The target is a bacterial BrnT family toxin: MALRFEWDEAKAAFNLAKHGVDFVEAQTVFGDSQSITIFDEHHSDEEDRFIDIGLSLFGRLLVVVYTERDDHIRIISCRPALLSEQAAYERHDT

The starting antibody Fv, numbered sequentially along each chain, is: VH: EVQLVQSGAEVKKPGSSVKVSCKASGGSFSRRVYSWVRQAPGQGLEWMGGILLLIDFLNYAQKFQGRVTITADESTSTAYMELSSLRSEDTAVYYCARRGPIDPNNLDSWGQGTLVTVSS VL: NFMLTQPHSVSESPGKTVTISCTRSSGSIDSTSLYWYQQRPGSAPTTVIYRGDKRQSGVPDRFSGSIDSSSNSASLTISGLKTEDEADYYCQSHDSSGGAMVFGGGTKLTVL

A model of the two together, with the target as the first chain:
Amino acid sequence: MALRFEWDEAKAAFNLAKHGVDFVEAQTVFGDSQSITIFDEHHSDEEDRFIDIGLSLFGRLLVVVYTERDDHIRIISCRPALLSEQAAYERHDT
Amino acid sequence: EVQLVQSGAEVKKPGSSVKVSCKASGGSFSRRVYSWVRQAPGQGLEWMGGILLLIDFLNYAQKFQGRVTITADESTSTAYMELSSLRSEDTAVYYCARRGPIDPNNLDSWGQGTLVTVSS
Amino acid sequence: NFMLTQPHSVSESPGKTVTISCTRSSGSIDSTSLYWYQQRPGSAPTTVIYRGDKRQSGVPDRFSGSIDSSSNSASLTISGLKTEDEADYYCQSHDSSGGAMVFGGGTKLTVL
């Protein structure tokens, strides 16, 4: 059964302009079985918020911020990983 | 161990279509990326497109947009590539390839290849 | 869009070391998107190096990969060359704008 995604289109457009990543690419991070998932305790007041660090199918390492809603993944933001985050991903992969 | 077994060689006339199958074993079919890469005689590797059922993702090389259709059937663990409006330049070995468990962009498992010959 | 340029052929004697280059024409070369494949005659390709410098399982440690940012290129180095290393070698990367896989033109390695 395919994962289902949702997002605010205005936020997606803003994210693309600011970070150079559209949410279509961001959703492909969920195909990376080696991704790192971090529970964002500080931003999980009303809904649990998560951060994934993983490879997109467009060949780059991304940081994806999302929440889980019933049977959907709601993408909040996405950006290319920083060098420190890339190092963390490489250590986790080994 | 992952095995990708492709359908047999085909001889086709110009203007017709071909559909190559790729049956996968091992691992979860829908969670793997299945890619198609072709190689004309004496030439290099050329990516055609790929599919990931887990997120309903399909991506085609611009060169083949409009002529290639990539599908997959989870019930039979089989990926398919159909190329229409065949020309002699489409004579090639067609490979399916699948990423291993570590890297979604690493084509670490390949089928044996399917020779498609387009001749009048 | 970009190209990956490889030498058409290289040759070297058994026991020696060979290096195969892969130069990216535009945009910065990035290890997270750089792969090397080996193809023996009559066979499907197999991965040798993934993400710039990581050896695929089963690949001998005499194979190594590296990235040189200043020349915008990657290298595959094979030391202690053996006759079974005779093959075609392809580098591969991704076009981040559309996610397309891009292969280099390939290099025929001859072991004399």

All structures here are computer models, and all effects on binding are predicted from them rather than measured.

## Mutant 1

With the starting design as the template, what do light-chain S96M and G98W do?

Prediction: The mutant is a far poorer predicted binder. Both original residues graze target Phe58, and light-chain Ser96 also brushes target Glu25. The larger side chains may crowd this edge, but the mutant cannot be placed reliably. The template stays.

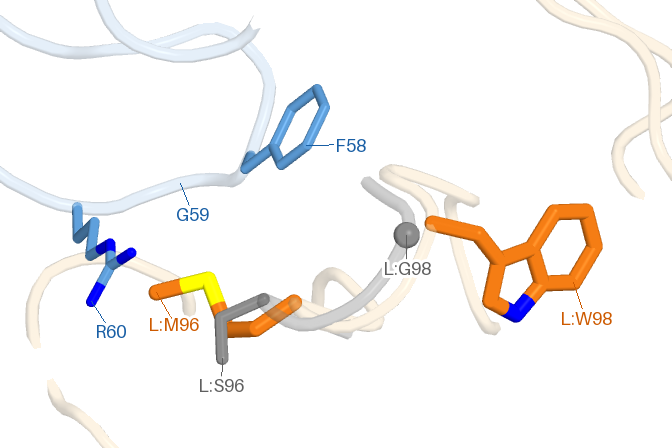
Light-chain S96M and G98W near target Phe58, Gly59 and Arg60, with old side chains gray, new ones orange and target residues blue. These views use one predicted model apiece and draw its polar contacts as dashes; only those that persist from model to model count as bonds in the text.

## Mutant 2

How does heavy-chain V33W fare alongside light-chain Y50K?

Prediction: Modelled affinity decreases sharply, and neither is kept. Heavy-chain Val33 rests against target Leu57, while light-chain Tyr50 scarcely reaches target Asp93. Tryptophan may be too bulky here, though no dependable structure shows which replacement is responsible.

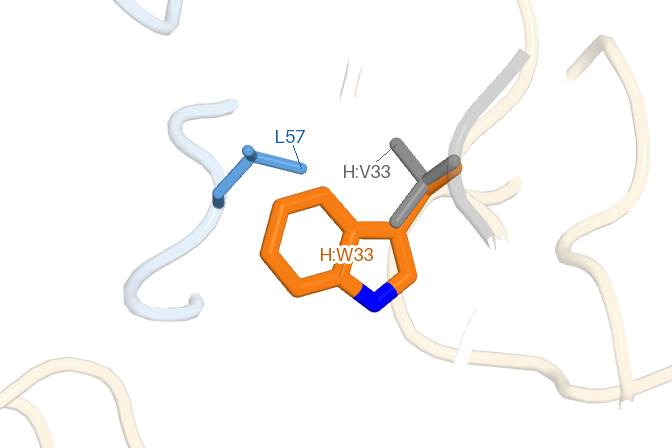
Heavy-chain V33W beside target Leu57.

## Mutant 3

What follows from light-chain D95L alone?

Prediction: It is predicted to weaken binding greatly and is dropped. Light-chain Asp95 only skims target Phe58, and the mutant's placement is uncertain, so contacts do not explain the loss. The aspartate may help shape CDR-L3.

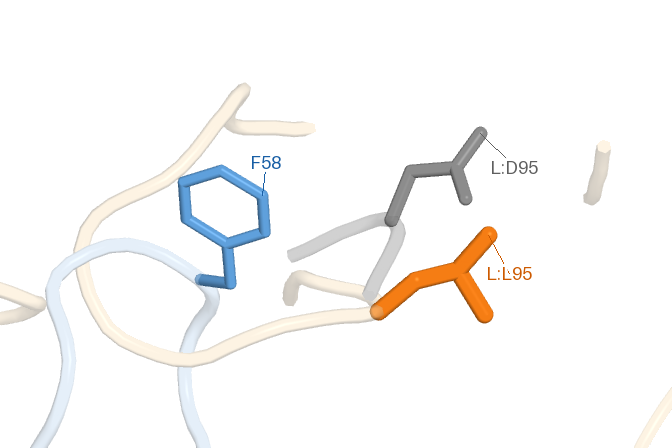
Light-chain D95L near target Phe58, overlaid on the template's pose.

## Mutant 4

What happens with heavy-chain L52N and light-chain Y50D?

Prediction: This is a much poorer predicted binder, so the template stands. Heavy-chain Leu52 lies against target Leu57, a hydrophobic contact that asparagine would suit poorly. Light-chain Asp50 could also repel target Asp93. Without a reliable pose, both remain inferences.

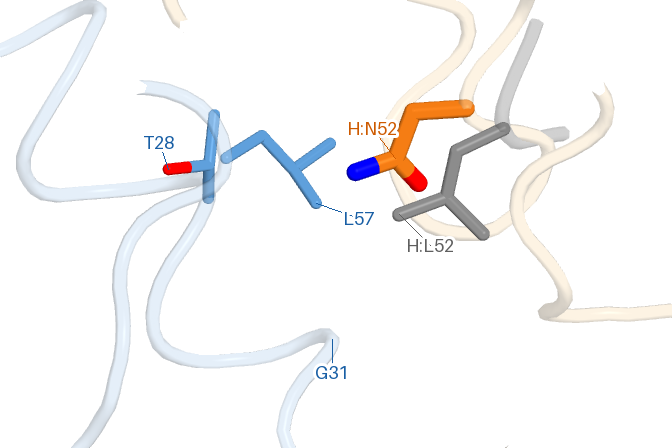
Heavy-chain L52N near target Thr28, Gly31 and Leu57, overlaid on the template's pose.

## Mutant 5

Do heavy-chain F57I and P104N help or hurt?

Prediction: Computed affinity decreases steeply, and both are discarded. Heavy-chain Phe57 covers target Thr28, Leu57 and Phe58, while heavy-chain Pro104 meets target Asp32 and Leu55. Losing either ring could loosen the packing, but the new contacts are unresolved.

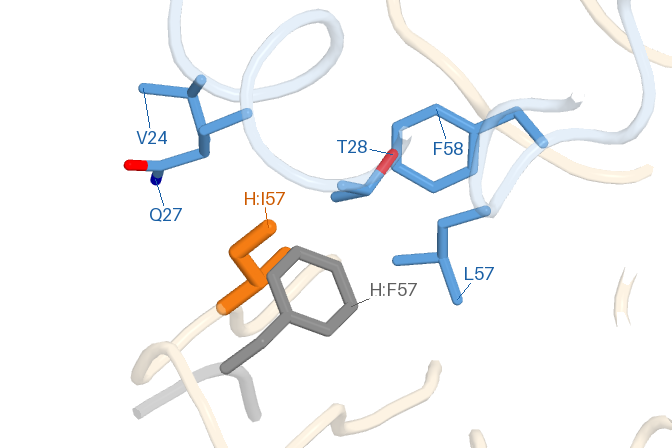
Heavy-chain F57I among target Thr28, Leu57 and Phe58.

## Mutant 6

What is the effect of light-chain T32S with G98A?

Prediction: The pair is predicted to weaken binding and is left behind. Light-chain Thr32, which contacts target Gln86, loses a methyl group, while light-chain Gly98 gains one near target Phe58. No trustworthy pose emerges, leaving the cause unclear.

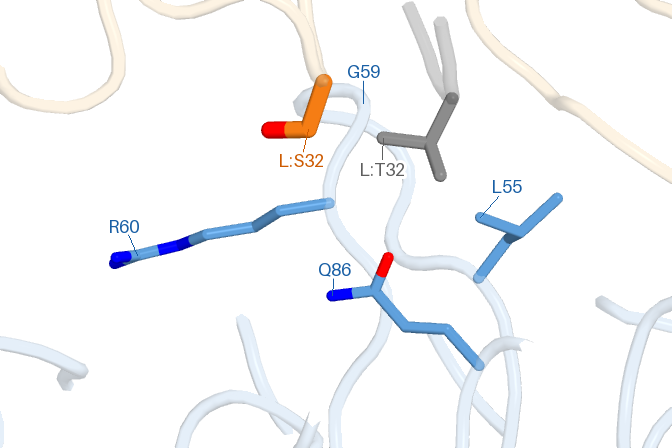
Light-chain T32S near target Gly59, Arg60 and Gln86.

## Mutant 7

How do heavy-chain I55V and D103S compare with the template?

Prediction: They make a far poorer predicted binder, and the template remains. Heavy-chain Ile55 nestles among target Leu3, Phe5, Gln27 and Thr28, while heavy-chain Asp103 grazes target Leu55. Reduced packing or an altered CDR-H3 shape could contribute, but the mutant's interface is uncertain.

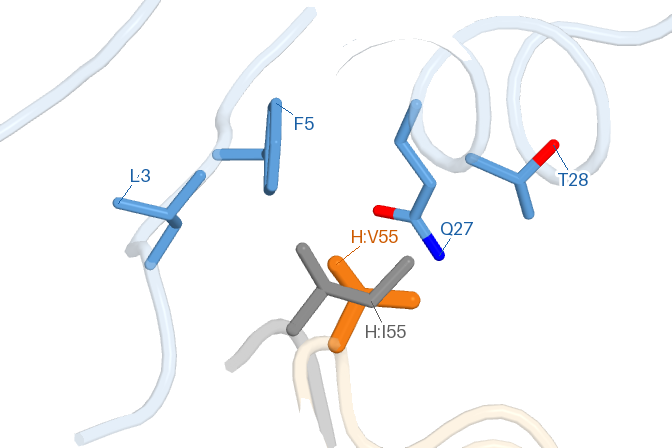
Heavy-chain I55V among target Leu3, Phe5, Gln27 and Thr28.

## Mutant 8

What do heavy-chain I55V and light-chain S33F do together?

Prediction: Modelled affinity increases greatly, and this becomes the template. Light-chain Ser33 contacts only target Gly59, whereas phenylalanine spreads over target Leu55, Arg60 and Gln86 and forms a backbone hydrogen bond with Gly59. Heavy-chain Val55 packs less widely than isoleucine, keeping target Phe5 and hydrogen-bonding through its backbone to Gln27. Heavy-chain Phe57 gains target Val24, while light-chain Arg51 loses its salt bridge to target Glu90.

Since I55V also appears in Mutant 7, surface buried by the new ring is a plausible explanation, though neither replacement is tested alone.

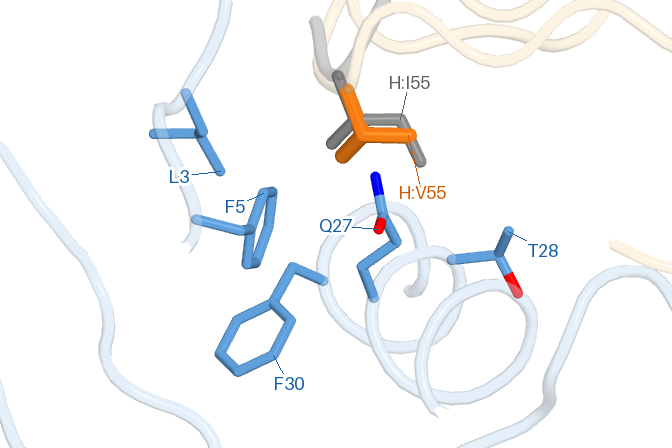
Heavy-chain I55V near target Phe5, Gln27 and Phe30.

## Mutant 9

What comes of heavy-chain R99Y with light-chain S96R?

Prediction: Binding is predicted to weaken severely, so neither carries forward. In the template, heavy-chain Arg99 brushes target Leu57 and light-chain Ser96 sits against target Arg60. An arginine beside Arg60 could cause crowding or repulsion, although the modelled complex is too uncertain to confirm this.

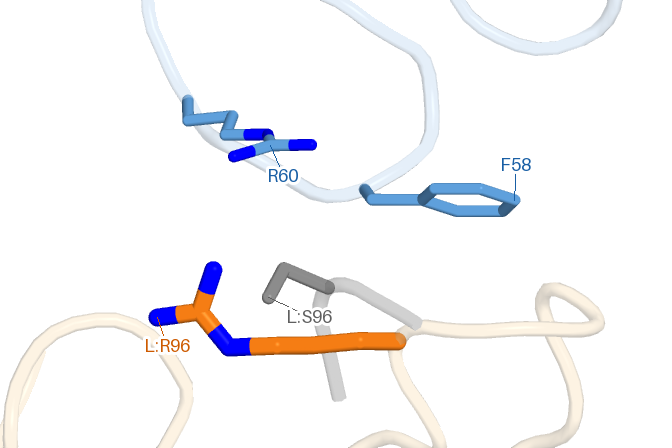
Light-chain S96R near target Phe58 and Arg60.

## Mutant 10

How does heavy-chain V33A fare by itself?

Prediction: The mutant is a better predicted binder and the new template. Like valine, alanine contacts target Leu57. Heavy-chain Val55 now packs against target Gln27, and heavy-chain Asn105 against target Gly59. The smaller side chain may let neighbouring loops settle closer, consistent with the result for tryptophan in Mutant 2.

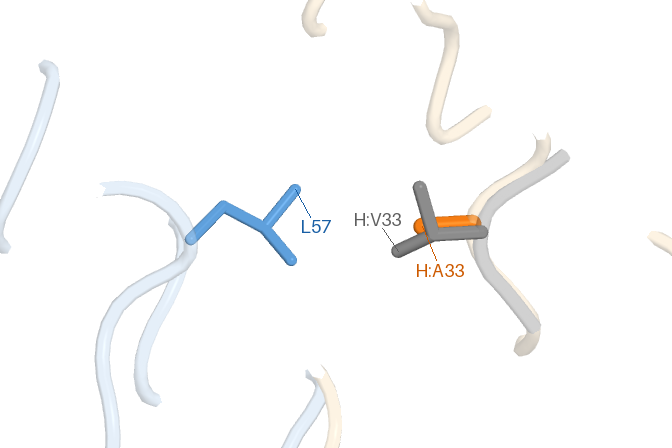
Heavy-chain V33A beside target Leu57.

## Mutant 11

Do light-chain Q56P and G98N help or hurt?

Prediction: Together they are predicted to strengthen binding, and both join the template. Light-chain position 56 makes no lasting target contact either way, and light-chain Asn98, like glycine, merely skims target Phe58. The effect may be indirect: heavy-chain Arg99 gains a hydrogen bond to the backbone of target Leu57, although heavy-chain Asp103 loses packing against target Leu55.

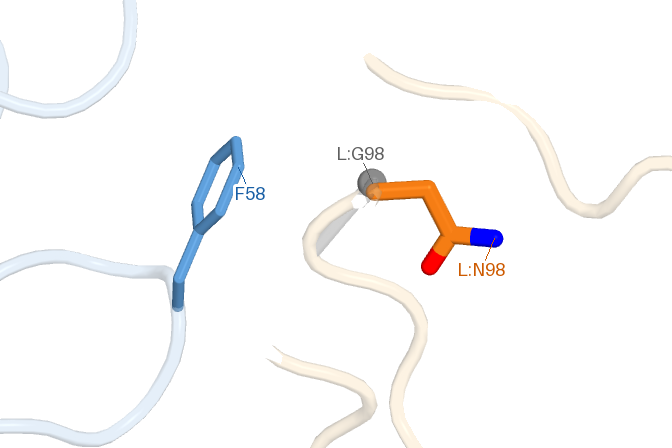
Light-chain G98N beside target Phe58.

## Mutant 12

What happens with heavy-chain P104V and light-chain K54N?

Prediction: Computed affinity is essentially unchanged, and the template stays. Heavy-chain Val104 keeps proline's contacts with target Asp32 and Leu55 and adds Leu57. Light-chain Asn54 gives up lysine's salt bridge to target Glu90. These effects may cancel, or both may be small.

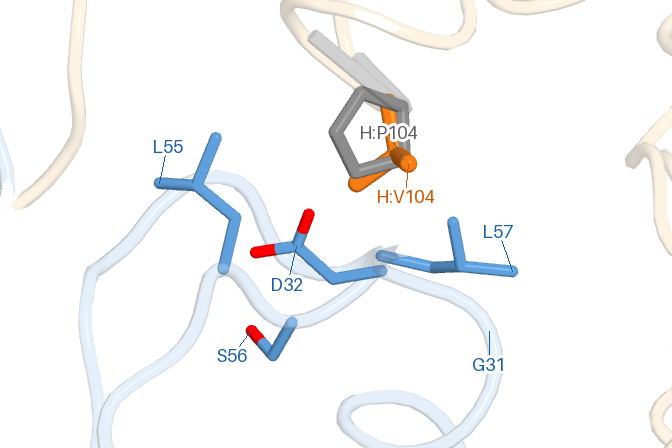
Heavy-chain P104V near target Asp32, Leu55 and Leu57.

## Mutant 13

What follows from heavy-chain N105H with light-chain N98L?

Prediction: A much poorer predicted binder results and is set aside. Heavy-chain Asn105 hydrogen-bonds to the backbone of target Ser56 and lies against Leu57, while light-chain Asn98 hardly meets target Phe58. Histidine may not reproduce the amide's geometry, but no reliable pose separates the two effects.

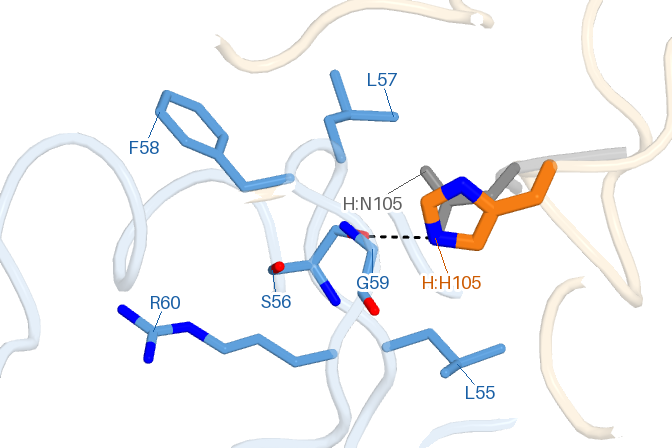
Heavy-chain N105H near target Ser56, Leu57 and Gly59.

## Mutant 14

How do heavy-chain D56Y and light-chain T32H fare?

Prediction: Modelled affinity decreases, so the template holds. Heavy-chain Tyr56 presses on target Ala2, which aspartate only brushes, and light-chain His32 adds target Arg60 to threonine's Gly59 contact. However, heavy-chain Val55 loses target Gln27, and light-chain Ser96 loses target Arg60. The larger residues may displace more useful contacts.

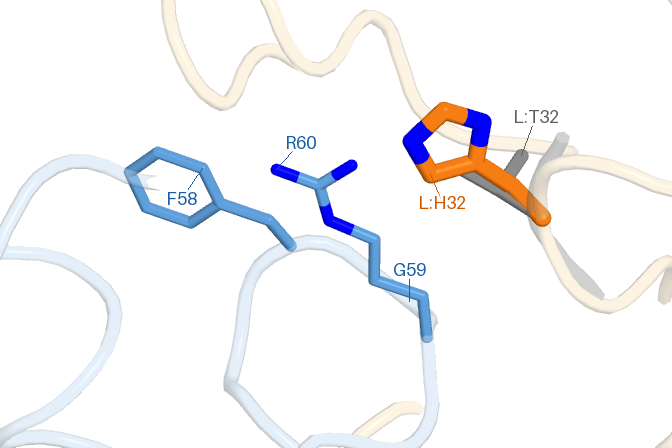
Light-chain T32H near target Phe58, Gly59 and Arg60.

## Mutant 15

What is the effect of heavy-chain I102H with light-chain H94F?

Prediction: The mutant is a comparable predicted binder and is not adopted. Light-chain Phe94 covers target Phe58 and Gly59 just as histidine does, suggesting that either ring serves. Heavy-chain position 102 stays peripheral, grazing target Gln34 and Asp93 but no longer Tyr89.

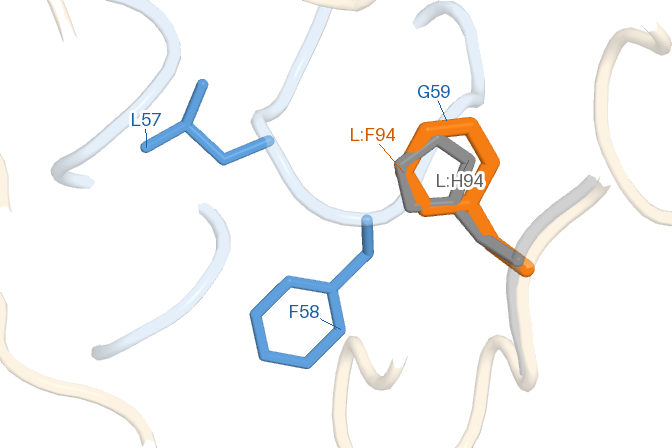
Light-chain H94F near target Leu57, Phe58 and Gly59.

## Mutant 16

What do heavy-chain A33V and light-chain N98G do together?

Prediction: Restoring these starting residues is predicted to weaken binding, and the template stays. Their own contacts persist, but heavy-chain Val55 loses packing against target Thr28, as does heavy-chain Arg99 against target Leu57. This agrees with Mutant 10, while the contribution of light-chain Asn98 remains unknown.

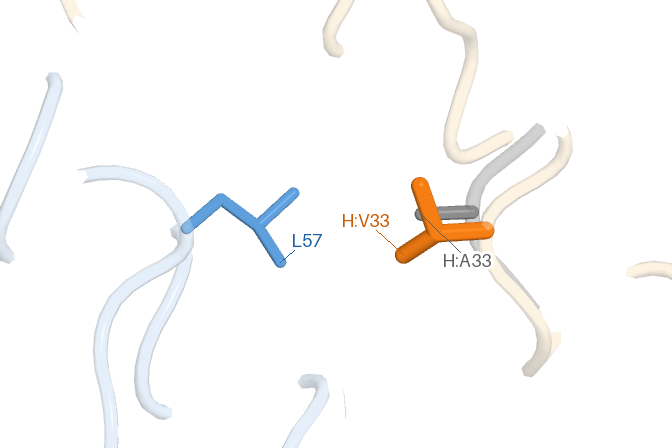
Heavy-chain A33V beside target Leu57.

## What the predictions favor

The best design is Mutant 11, a far better predicted binder than the start. It carries heavy-chain V33A and I55V with light-chain S33F, Q56P and G98N: VH: EVQLVQSGAEVKKPGSSVKVSCKASGGSFSRRAYSWVRQAPGQGLEWMGGILLLVDFLNYAQKFQGRVTITADESTSTAYMELSSLRSEDTAVYYCARRGPIDPNNLDSWGQGTLVTVSS VL: NFMLTQPHSVSESPGKTVTISCTRSSGSIDSTFLYWYQQRPGSAPTTVIYRGDKRPSGVPDRFSGSIDSSSNSASLTISGLKTEDEADYYCQSHDSSNGAMVFGGGTKLTVL

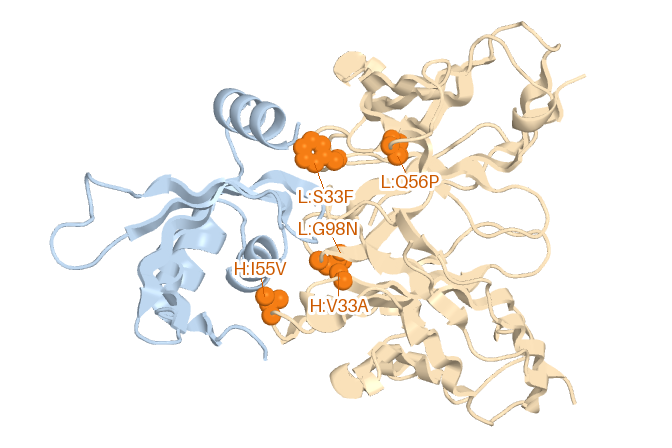
The whole final complex, with the target pale blue, the binder pale orange and side chains that differ from the start as orange spheres.

The predictions favor a binder that surrounds target Leu55 to Arg60. Around target Leu57, they favor a small residue at heavy-chain 33 and retaining the nonpolar heavy-chain Leu52 and Phe57, with heavy-chain Arg99 and Asn105 hydrogen-bonding to the target backbone. Light-chain Phe33 supplies aromatic packing against target Leu55, Arg60 and Gln86, while histidine or phenylalanine at light-chain 94 covers target Phe58.

On the flanks, aliphatic heavy-chain Leu54 and Val55 meet target Leu3 and Phe5, and positively charged light-chain Arg51 pairs with target Glu90 and Asp93. The salt bridge from light-chain Lys54 appears dispensable, at least alongside heavy-chain P104V.

The predictions disfavor leucine at light-chain 95. Less certainly, because the replacements come in pairs, they disfavor bulk at heavy-chain 33 and 105 or light-chain 96, large hydrophobic residues at light-chain 98, and charge at light-chain 50.